Mutating a nanobody against an Akkermansia DNA methyltransferase

The target is DNA N-6-adenine-methyltransferase from Akkermansia, possibly a single domain of it: MNTFNTPKTEKTTNVWLTPRYVLDLLGHFDVDPCAATVRPWDCARVNYTEADNGLLLPWEGRVWLNPPYGNEAEAFMERMSMHKDGGLALIFMRSDTRWFQRCVLSRARYLFLWKGRIRFCRPDGETHGNQPNAPSCLVAWDNTEAPLLYTLQNQGLGKVAAL

The starting nanobody, numbered sequentially rather than by an antibody scheme: EVQLVESGGGLVQAGESLRLSCAASGSIFDAAMVGWYRQPPGKQREGVAAIVGESYIYYAESVKGRFAISKANAKNTVYLQMNSLRPEDTAVYYCKVLRRGNDYWGQGTQVTVSS

Modelled complex:
């Protein structure tokens, strides 16, 4: 879904960027394969934008994925679900979609279900005035992320669901 | 290990077509991505077309409407149909398979398009 909760919402007004406080909890990432062209901070050491065509570039190391929504989300999630050097995806809980069922429920090892909703930010870094009407989660396909996710649970930030 | 062998390259005139094949030594049905990349003379390798997951197909803007990627899982083969070829399509074309976290590359096949 490229416009969450409303199919008529403009893409430019509904760019949902990862807030700094979430990134600060998660440590360092090596690659962000779908970084926003206009962004208030880098989520990783290497940041591929749409112009770079990050889906086809090397993803070396720990990956941070906040995928674009719509038809491209499935492609990024398919690739991420096969990535073996660790990483996390931040996605909305659209468990009824085929790619969620295949890439997340069938292939992932852990979900982290946030206590409360993440407040996404705009390209200028300010909290978005029009927040998505869906909960989000972190997804891990690799056991190397488990200690971090259980640490977040122990801090009261949410719950781990082992898959 | 998966070994990839490309074939179907050659010298053609502008406007003609070629079909590239990439034969894999092992199964590709569970590959996260299969694709074609090319390296034009004196330039870096660039992505041309890919099948990602079960059904998502990507094309570089420069080849949309002219090239078509497909795969035959039963034959462990990936294809690239290249129509309306242009001199700027001249390159070594490489097949790539991403499977179980590993990138496998073929040795490449030369495509040369004369004006």
């Amino acid at each position: 879904m490229n416009t969450f909760n409303t199919p008529k919402t403009e893409k430019t007004t509904n760019v949902w960027l990862t807030p700094r406080y979430v990134l600060d909890l998660l440590g360092h990432f090596d690659v962000d394969p779908c970084a926003a062209t206009v962004r208030p901070w880098d989520c990783a050491r290497v940041n591929y934008t749409e112009a770079d065509n990050g889906l086809l570039l090397p993803w070396e190391g720990r990956v941070w994925l906040n995928p674009p929504y719509g038809n491209e989300a499935e492609a990024f999630m398919e690739r991420m679900s096969m990535h073996k050097d660790g990483g996390l995806a931040l996605i909305f809980m659209r468990s009824d979609t085929r790619w969620f069922q295949r890439c997340v429920l069938s292939r992932a090892r852990y979900l982290f279900l946030w206590k409360g909703r993440i407040r996404f930010c705009r390209p200028d870094g300010e909290t978005h005035g029009n927040q998505p009407n869906a909960p989000s989660c972190l997804v891990a396909w690799d056991n190397t992320e488990a200690p971090l996710l259980y640490t977040l649970q122990n801090q009261g930030l949410g719950k781990v669901a082992a898959l | 290990e998966v070994q990839l062998v490309e074939s179907g390259g050659g010298l053609v005139q502008a406007g003609e077509s070629l079909r590239l094949s990439c034969a894999a030594s092992g199964s590709i049905f569970d590959a996260a991505m299969v694709g074609w990349y090319r390296q034009p003379p004196g330039k870096q390798r660039e992505g041309v077309a890919a099948i990602v997951g079960e059904s998502y197909i990507y094309y570089a803007e420069s080849v949309k409407g002219r090239f078509a990627i497909s795969k035959a899982n039963a034959k462990n083969t990936v294809y690239l149909q290249m129509n309306s070829l242009r001199p700027e399509d001249t390159a070594v074309y490489y097949c790539k398979v991403l499977r179980r976290g590993n990138d496998y590359w073929g040795q490449g096949t030369q495509v040369t398009v004369s004006s």

All structures and outcomes here are computational predictions, and none comes from an assay.

What verdict describes the predicted effect on binding of Glu54→Lys, in the binder's CDR2? None. Glu54 forms a salt bridge with target Arg102, whereas lysine finds no lasting partner. Since reversing the charge makes so little difference, the bridge probably contributes little. The starting design remains the incumbent, the best so far.

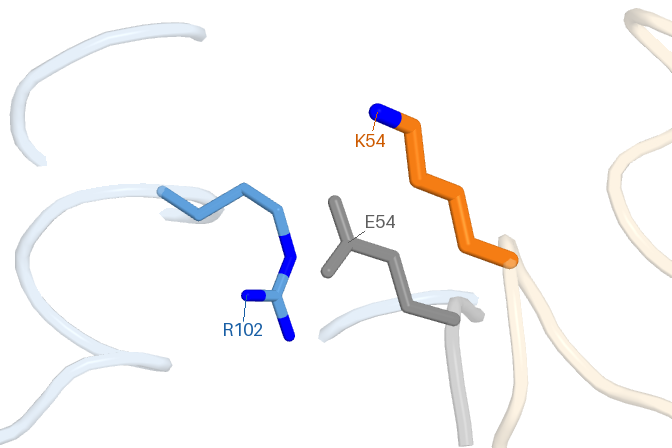
Glu54→Lys beside target Arg102, with the old side chain gray, the new one orange and target residues blue. Throughout, dashed lines are the polar contacts of just the one model drawn; the text counts only contacts that most of the models share.

Does a variant with Asp30→Leu and Ala32→Phe in CDR1 hold onto the target as well as before? No, it is predicted to hold on less well. Asp30 grazes target Met82 and Ala32 rests against it, but the variant cannot be placed reliably on the target. Phenylalanine may be too large for alanine's space, though either mutation could be responsible. Neither is kept.

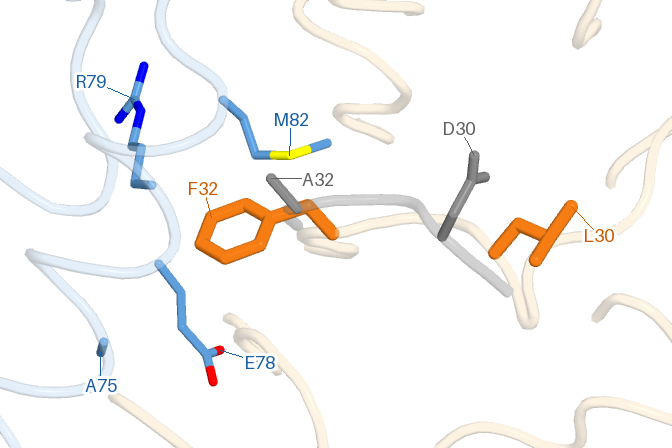
Asp30→Leu and Ala32→Phe with target Ala75, Glu78, Arg79 and Met82.

Following Leu98→Trp in CDR3, how does the binder compare with the incumbent? Its modelled binding is worse. Leu98 lies against target Arg79, and with tryptophan no convincing bound arrangement emerges. The double ring may be more than this spot can accommodate, and leucine stays.

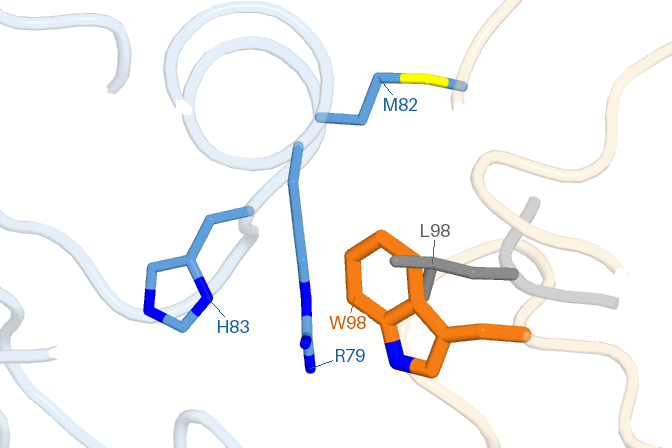
Leu98→Trp with target Arg79, Met82 and His83.

How would binding shift if the binder took on Val52→Ala in CDR2 and Gly101→Met in CDR3? It is expected to stay about the same. Alanine keeps valine's contact with target Ala75 but loses target Leu55, and binder Tyr37 stops packing against target Leu56. Meanwhile, the backbone of Met101 hydrogen-bonds to target Lys84, which glycine only skims, and binder Arg100 meets target Met82. Gains and losses may cancel, and the incumbent stands.

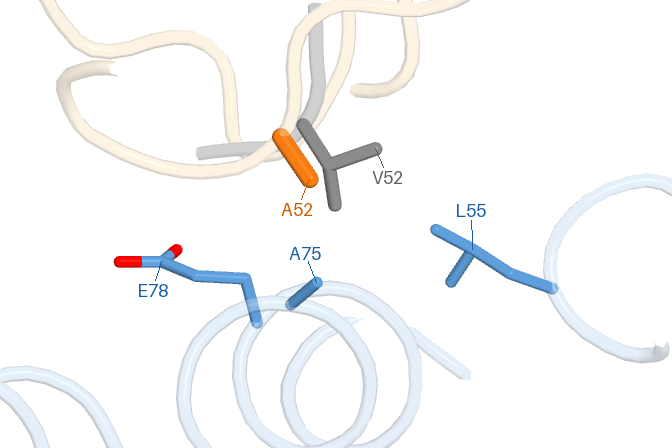
Val52→Ala with target Leu55, Ala75 and Glu78.

Is the CDR2 pair Val52→Phe and Gly53→Leu affinity-enhancing, affinity-reducing or affinity-neutral? Affinity-reducing, by prediction. Val52 sits against target Leu55 and Ala75, and Gly53 brushes target Glu78. The variant has no dependable pose, perhaps because two larger neighbours crowd the loop, and it is dropped.

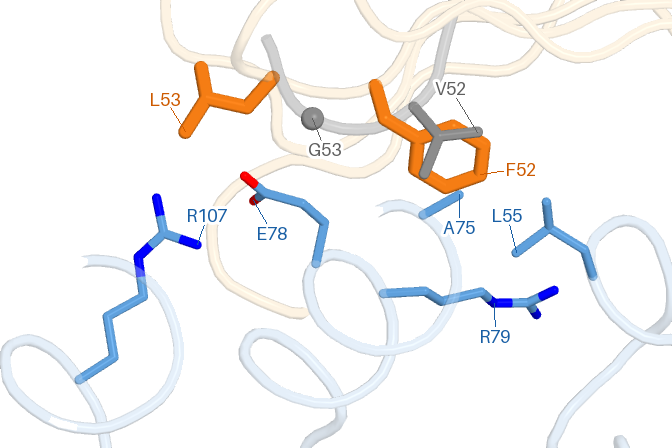
Val52→Phe and Gly53→Leu with target Leu55, Ala75, Glu78, Arg79 and Arg107.

Is computed binding lower or higher after Ala50→Pro in CDR2? Lower. Ala50 hardly reaches target Leu56, so there is little contact to lose, yet the variant's placement becomes uncertain. Proline restricts the backbone and lacks an amide hydrogen, so it may distort the nanobody itself. Alanine stays.

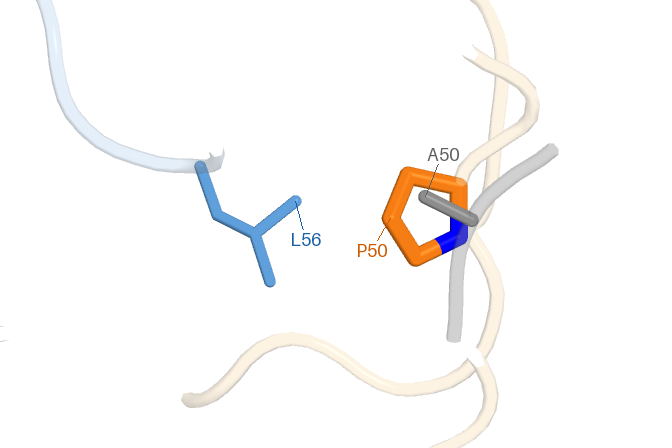
Ala50→Pro beside target Leu56.

What is the predicted consequence of Tyr58→Val in CDR2? Improvement, and a large one. Both side chains lie against target Asn53 and Leu56. Valine gives up tyrosine's hydrogen bond to that asparagine, but the backbone of binder Tyr59 supplies one instead, and binder Leu98 gains contact with target Met82. Binder Tyr37 loses its hydrogen bond and packing with target Leu56, and binder Val52 leaves target Leu55. Such scattered changes suggest that the smaller side chain lets the whole nanobody settle differently. This variant becomes the incumbent.

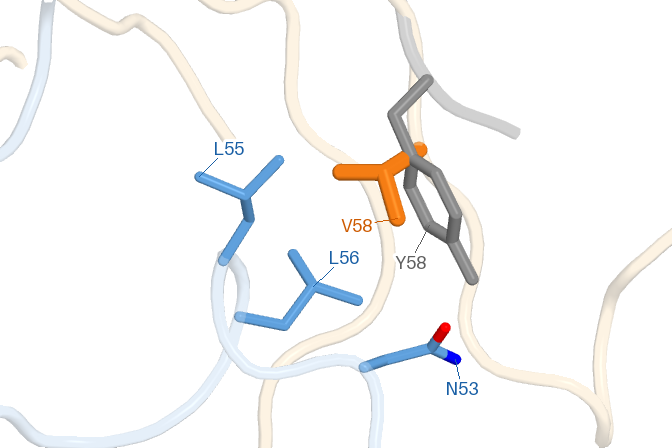
Tyr58→Val with target Asn53, Leu55 and Leu56.

With Ala32→Gly in CDR1 and Gly101→Phe in CDR3, does the binder still hold on as well? Yes, and it is predicted to hold even better. Gly32 retains only a trace of alanine's contact with target Met82. Position 101 trades its backbone hydrogen bond to target Lys84 for one to the backbone of target Met82, and phenylalanine rests against target His83 and Lys84.

Binder Arg100 now leans on target Met82 and hydrogen-bonds to the backbone of target Arg107. Binder Val52 meets target Glu78, while binder Asn102 loses its bond to target Lys84. A closer CDR3 fit is a plausible explanation, but neither mutation can be credited alone. Both are carried forward in the new incumbent.

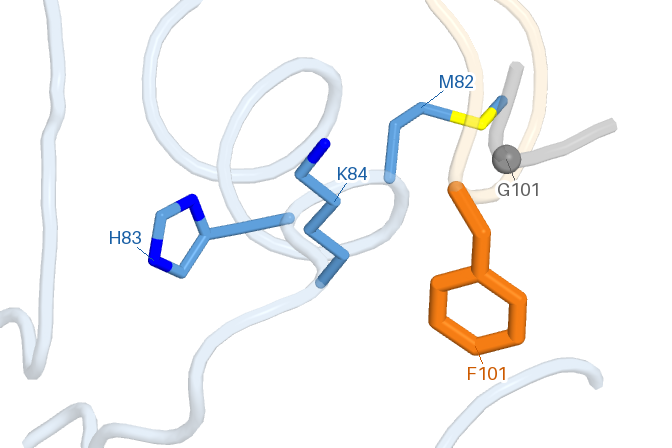
Gly101→Phe with target Met82, His83 and Lys84.

After Met33→Leu in CDR1 and Arg100→Trp in CDR3, how does the binder measure up to the incumbent? It is predicted to bind far worse. Leu33 meets target Arg79 more fully than methionine does, and binder Phe101 gains packing against target Met82. Tryptophan, however, only skims that methionine and loses arginine's packing and hydrogen bond with target Arg107. Binder Val52 also leaves target Glu78. The losses seem to outweigh the gains, and the pair is discarded.

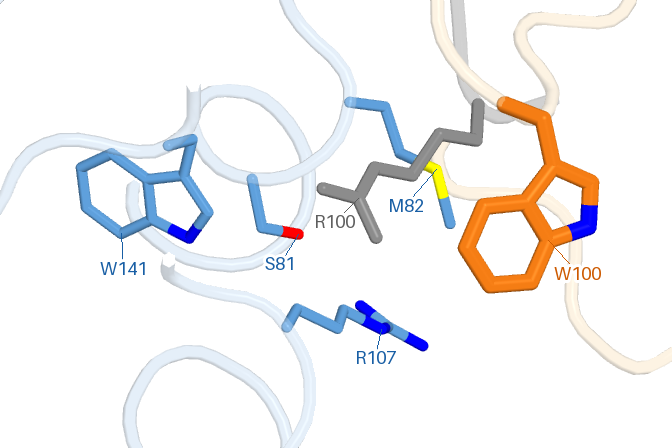
Arg100→Trp with target Ser81, Met82, Arg107 and Trp141.

What would happen to binding with Val52→His in CDR2 and Lys96→Gln in CDR3? It is expected to weaken greatly. Glutamine removes a positive charge near target Arg79. Histidine gives up target Glu78 but hydrogen-bonds to the backbone of target Leu55 and lies against target Leu55, Ala75 and Arg79. These changes look mostly helpful, so the contacts do not explain the result. Burying a polar ring may carry a cost, or Lys96 may matter in an unseen way. Neither mutation is kept.

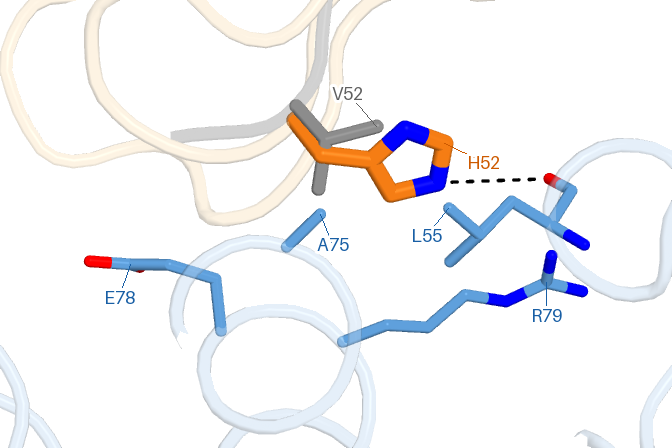
Val52→His with target Leu55, Ala75, Glu78 and Arg79.

Does Leu98→Phe in CDR3 count as enhancing, reducing or neutral for predicted affinity? Neutral. Either hydrophobic side chain covers target Met82. Other contacts appear, including a salt bridge from binder Asp103 to target Lys84, but bring no evident benefit. Leucine stays.

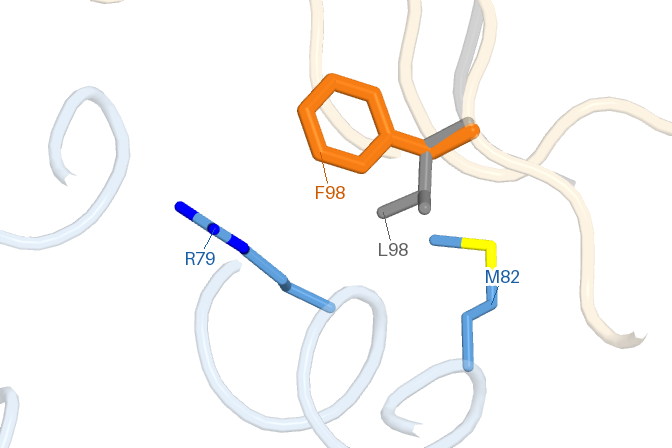
Leu98→Phe with target Arg79 and Met82.

Does modelled binding fall or rise after Ala50→Ile and Tyr56→Ser in CDR2? It falls. Isoleucine reaches further than alanine, settling against target Leu55 and Leu56. But Tyr56 spans target Leu55, Asn71, Glu72 and Ala75, and serine only grazes the last of these. Losing that broad aromatic surface is a likely cause, though isoleucine may contribute. The incumbent stands.

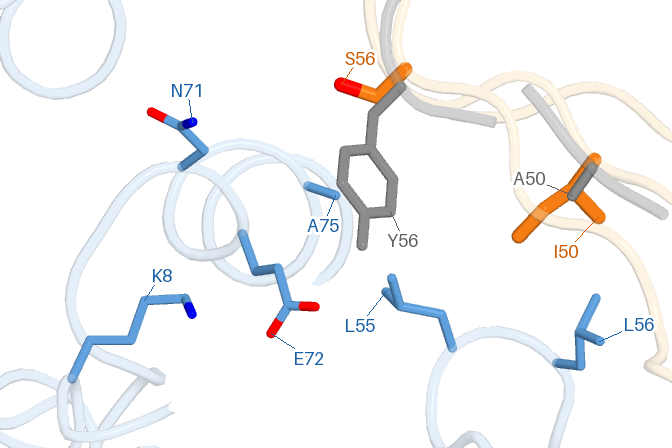
Ala50→Ile and Tyr56→Ser with target residues including Leu55, Leu56, Asn71, Glu72 and Ala75.

Which word sums up the computed effect of Asn102→Ala in CDR3? None. Asn102 has already lost its bond to target Lys84, and alanine makes no lasting contact either, so little seems to be at stake. The mutation is not adopted.

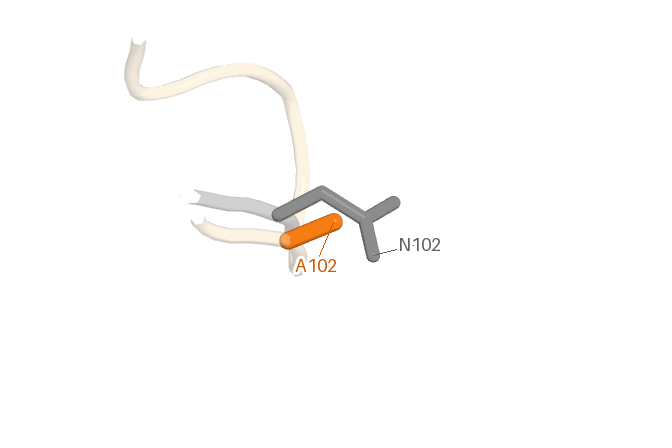
Asn102→Ala, with no target residue near enough to draw.

Does the Asp103→Glu variant, also in CDR3, grip the target as well as the incumbent? Yes, about as well in the prediction. Glutamate keeps the charge and adds a little reach, but neither residue engages the target consistently. Aspartate stays.

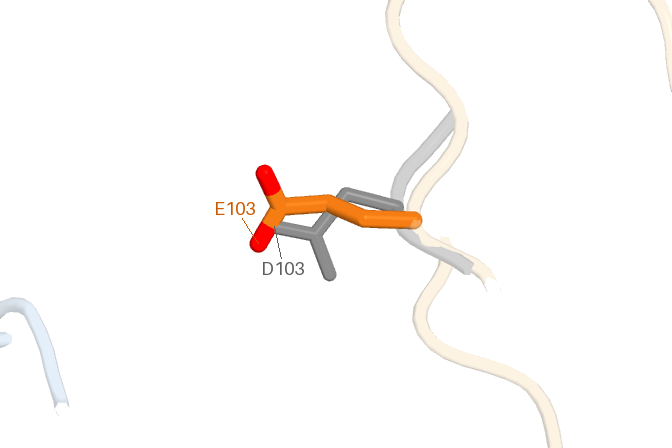
Asp103→Glu, with no target residue within drawing range.

Following Arg99→Lys in CDR3, how does the binder compare? Its predicted binding is comparable. Both side chains are long and positive, and both merely brush target Met82, so the target probably sees little difference. The incumbent is unchanged.

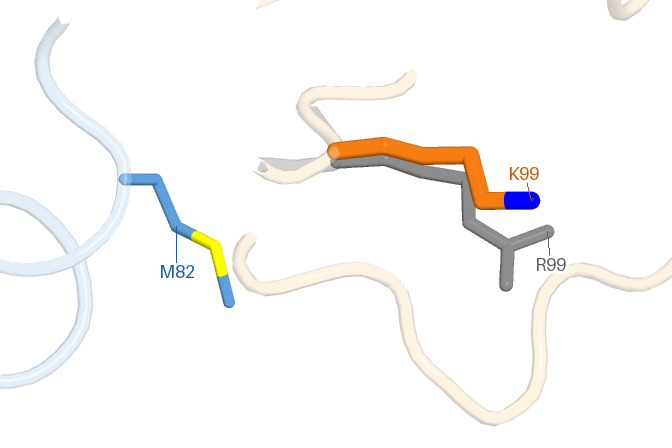
Arg99→Lys beside target Met82.

How would binding move with CDR1's Met33→Leu alone? It is not expected to move appreciably. Leucine, like methionine, only skims target Leu55 and Arg79. Binder Arg100 gains a hydrogen bond to the backbone of target Trp141 but nears the like charge of target Arg109, and binder Val52 leaves target Glu78. By itself this mutation cannot account for the earlier pair's large decline. It is not kept.

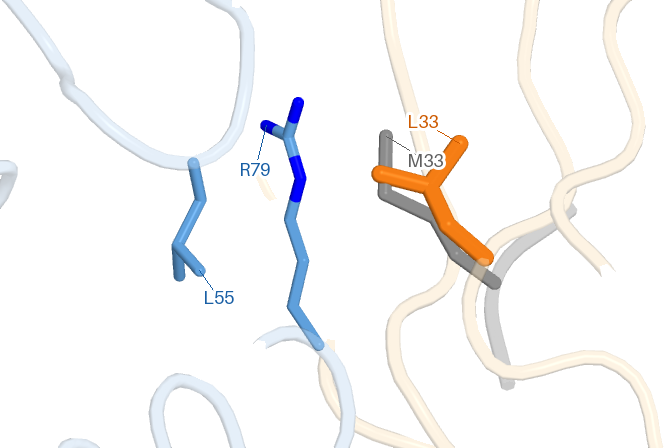
Met33→Leu with target Leu55 and Arg79.

Where does CDR3's Arg100→Trp alone belong: enhancing, reducing or neutral? It reduces predicted affinity. Tryptophan still lies against target Met82 and Arg107, but the hydrogen bond to the latter's backbone is gone. Binder Val52 also leaves target Glu78, yet that happens without evident cost under Met33→Leu, making the hydrogen bond the likelier loss. The decline is smaller than with both mutations together, suggesting that they interact. Arginine stays.

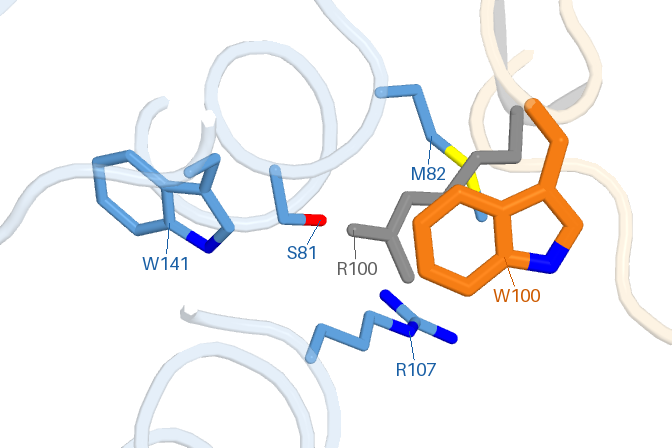
Arg100→Trp with target Ser81, Met82, Arg107 and Trp141.

Is predicted binding lower or higher after Gly32→Arg in CDR1 and Arg99→Ile in CDR3? Much lower. Position 99 still only brushes target Met82. Arg32 forms a salt bridge with target Glu78, which glycine scarcely reaches, but also brings positive charge near target Arg102 and Arg107. Binder Arg100 loses both its packing and its hydrogen bond with target Arg107. Repulsion and crowding may outweigh the new bridge, although Arg99→Ile could share the blame. Both are dropped.

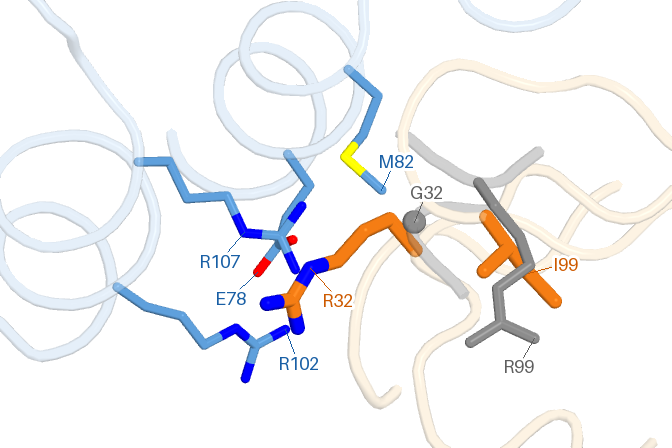
Gly32→Arg and Arg99→Ile with target Glu78, Met82, Arg102 and Arg107.

The best design overall carries Ala32→Gly, Tyr58→Val and Gly101→Phe. Its interface is modelled with confidence, and it is predicted to bind far better than the starting nanobody.

Its sequence is: EVQLVESGGGLVQAGESLRLSCAASGSIFDAGMVGWYRQPPGKQREGVAAIVGESYIVYAESVKGRFAISKANAKNTVYLQMNSLRPEDTAVYYCKVLRRFNDYWGQGTQVTVSS

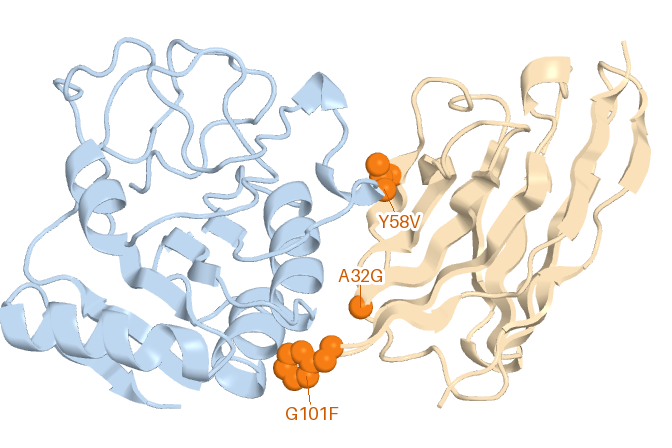
The final complex, with the target pale blue, the binder pale orange, and Ala32→Gly, Tyr58→Val and Gly101→Phe as orange spheres.

What, then, does this target want from a binder? In CDR2, the predictions favor a compact hydrophobic residue at position 58 against target Leu56, the clearest single gain, with the backbone of binder Tyr59 bonding to target Asn53. They also appear to favor a broad aromatic at 56, across target Leu55, Asn71, Glu72 and Ala75, and a small nonpolar residue at 52, though both inferences rest on paired mutations. Binder Glu54 ends up in a salt bridge with target Arg98, but its charge seems dispensable in the starting design.

In CDR3, the predictions favor leucine or phenylalanine at 98 against target Met82, and arginine at 100 to bond with the backbone of target Arg107. They also favor phenylalanine at 101 against target His83 and Lys84, together with glycine at 32 in CDR1. Binder positions 33, 99, 102 and 103 tolerate the modest single changes tried. The predictions argue against proline at 50 and tryptophan at 98 or 100 and, less certainly, against bulk at 32, 52 or 53 and added positive charge at 32, beside the target's arginines.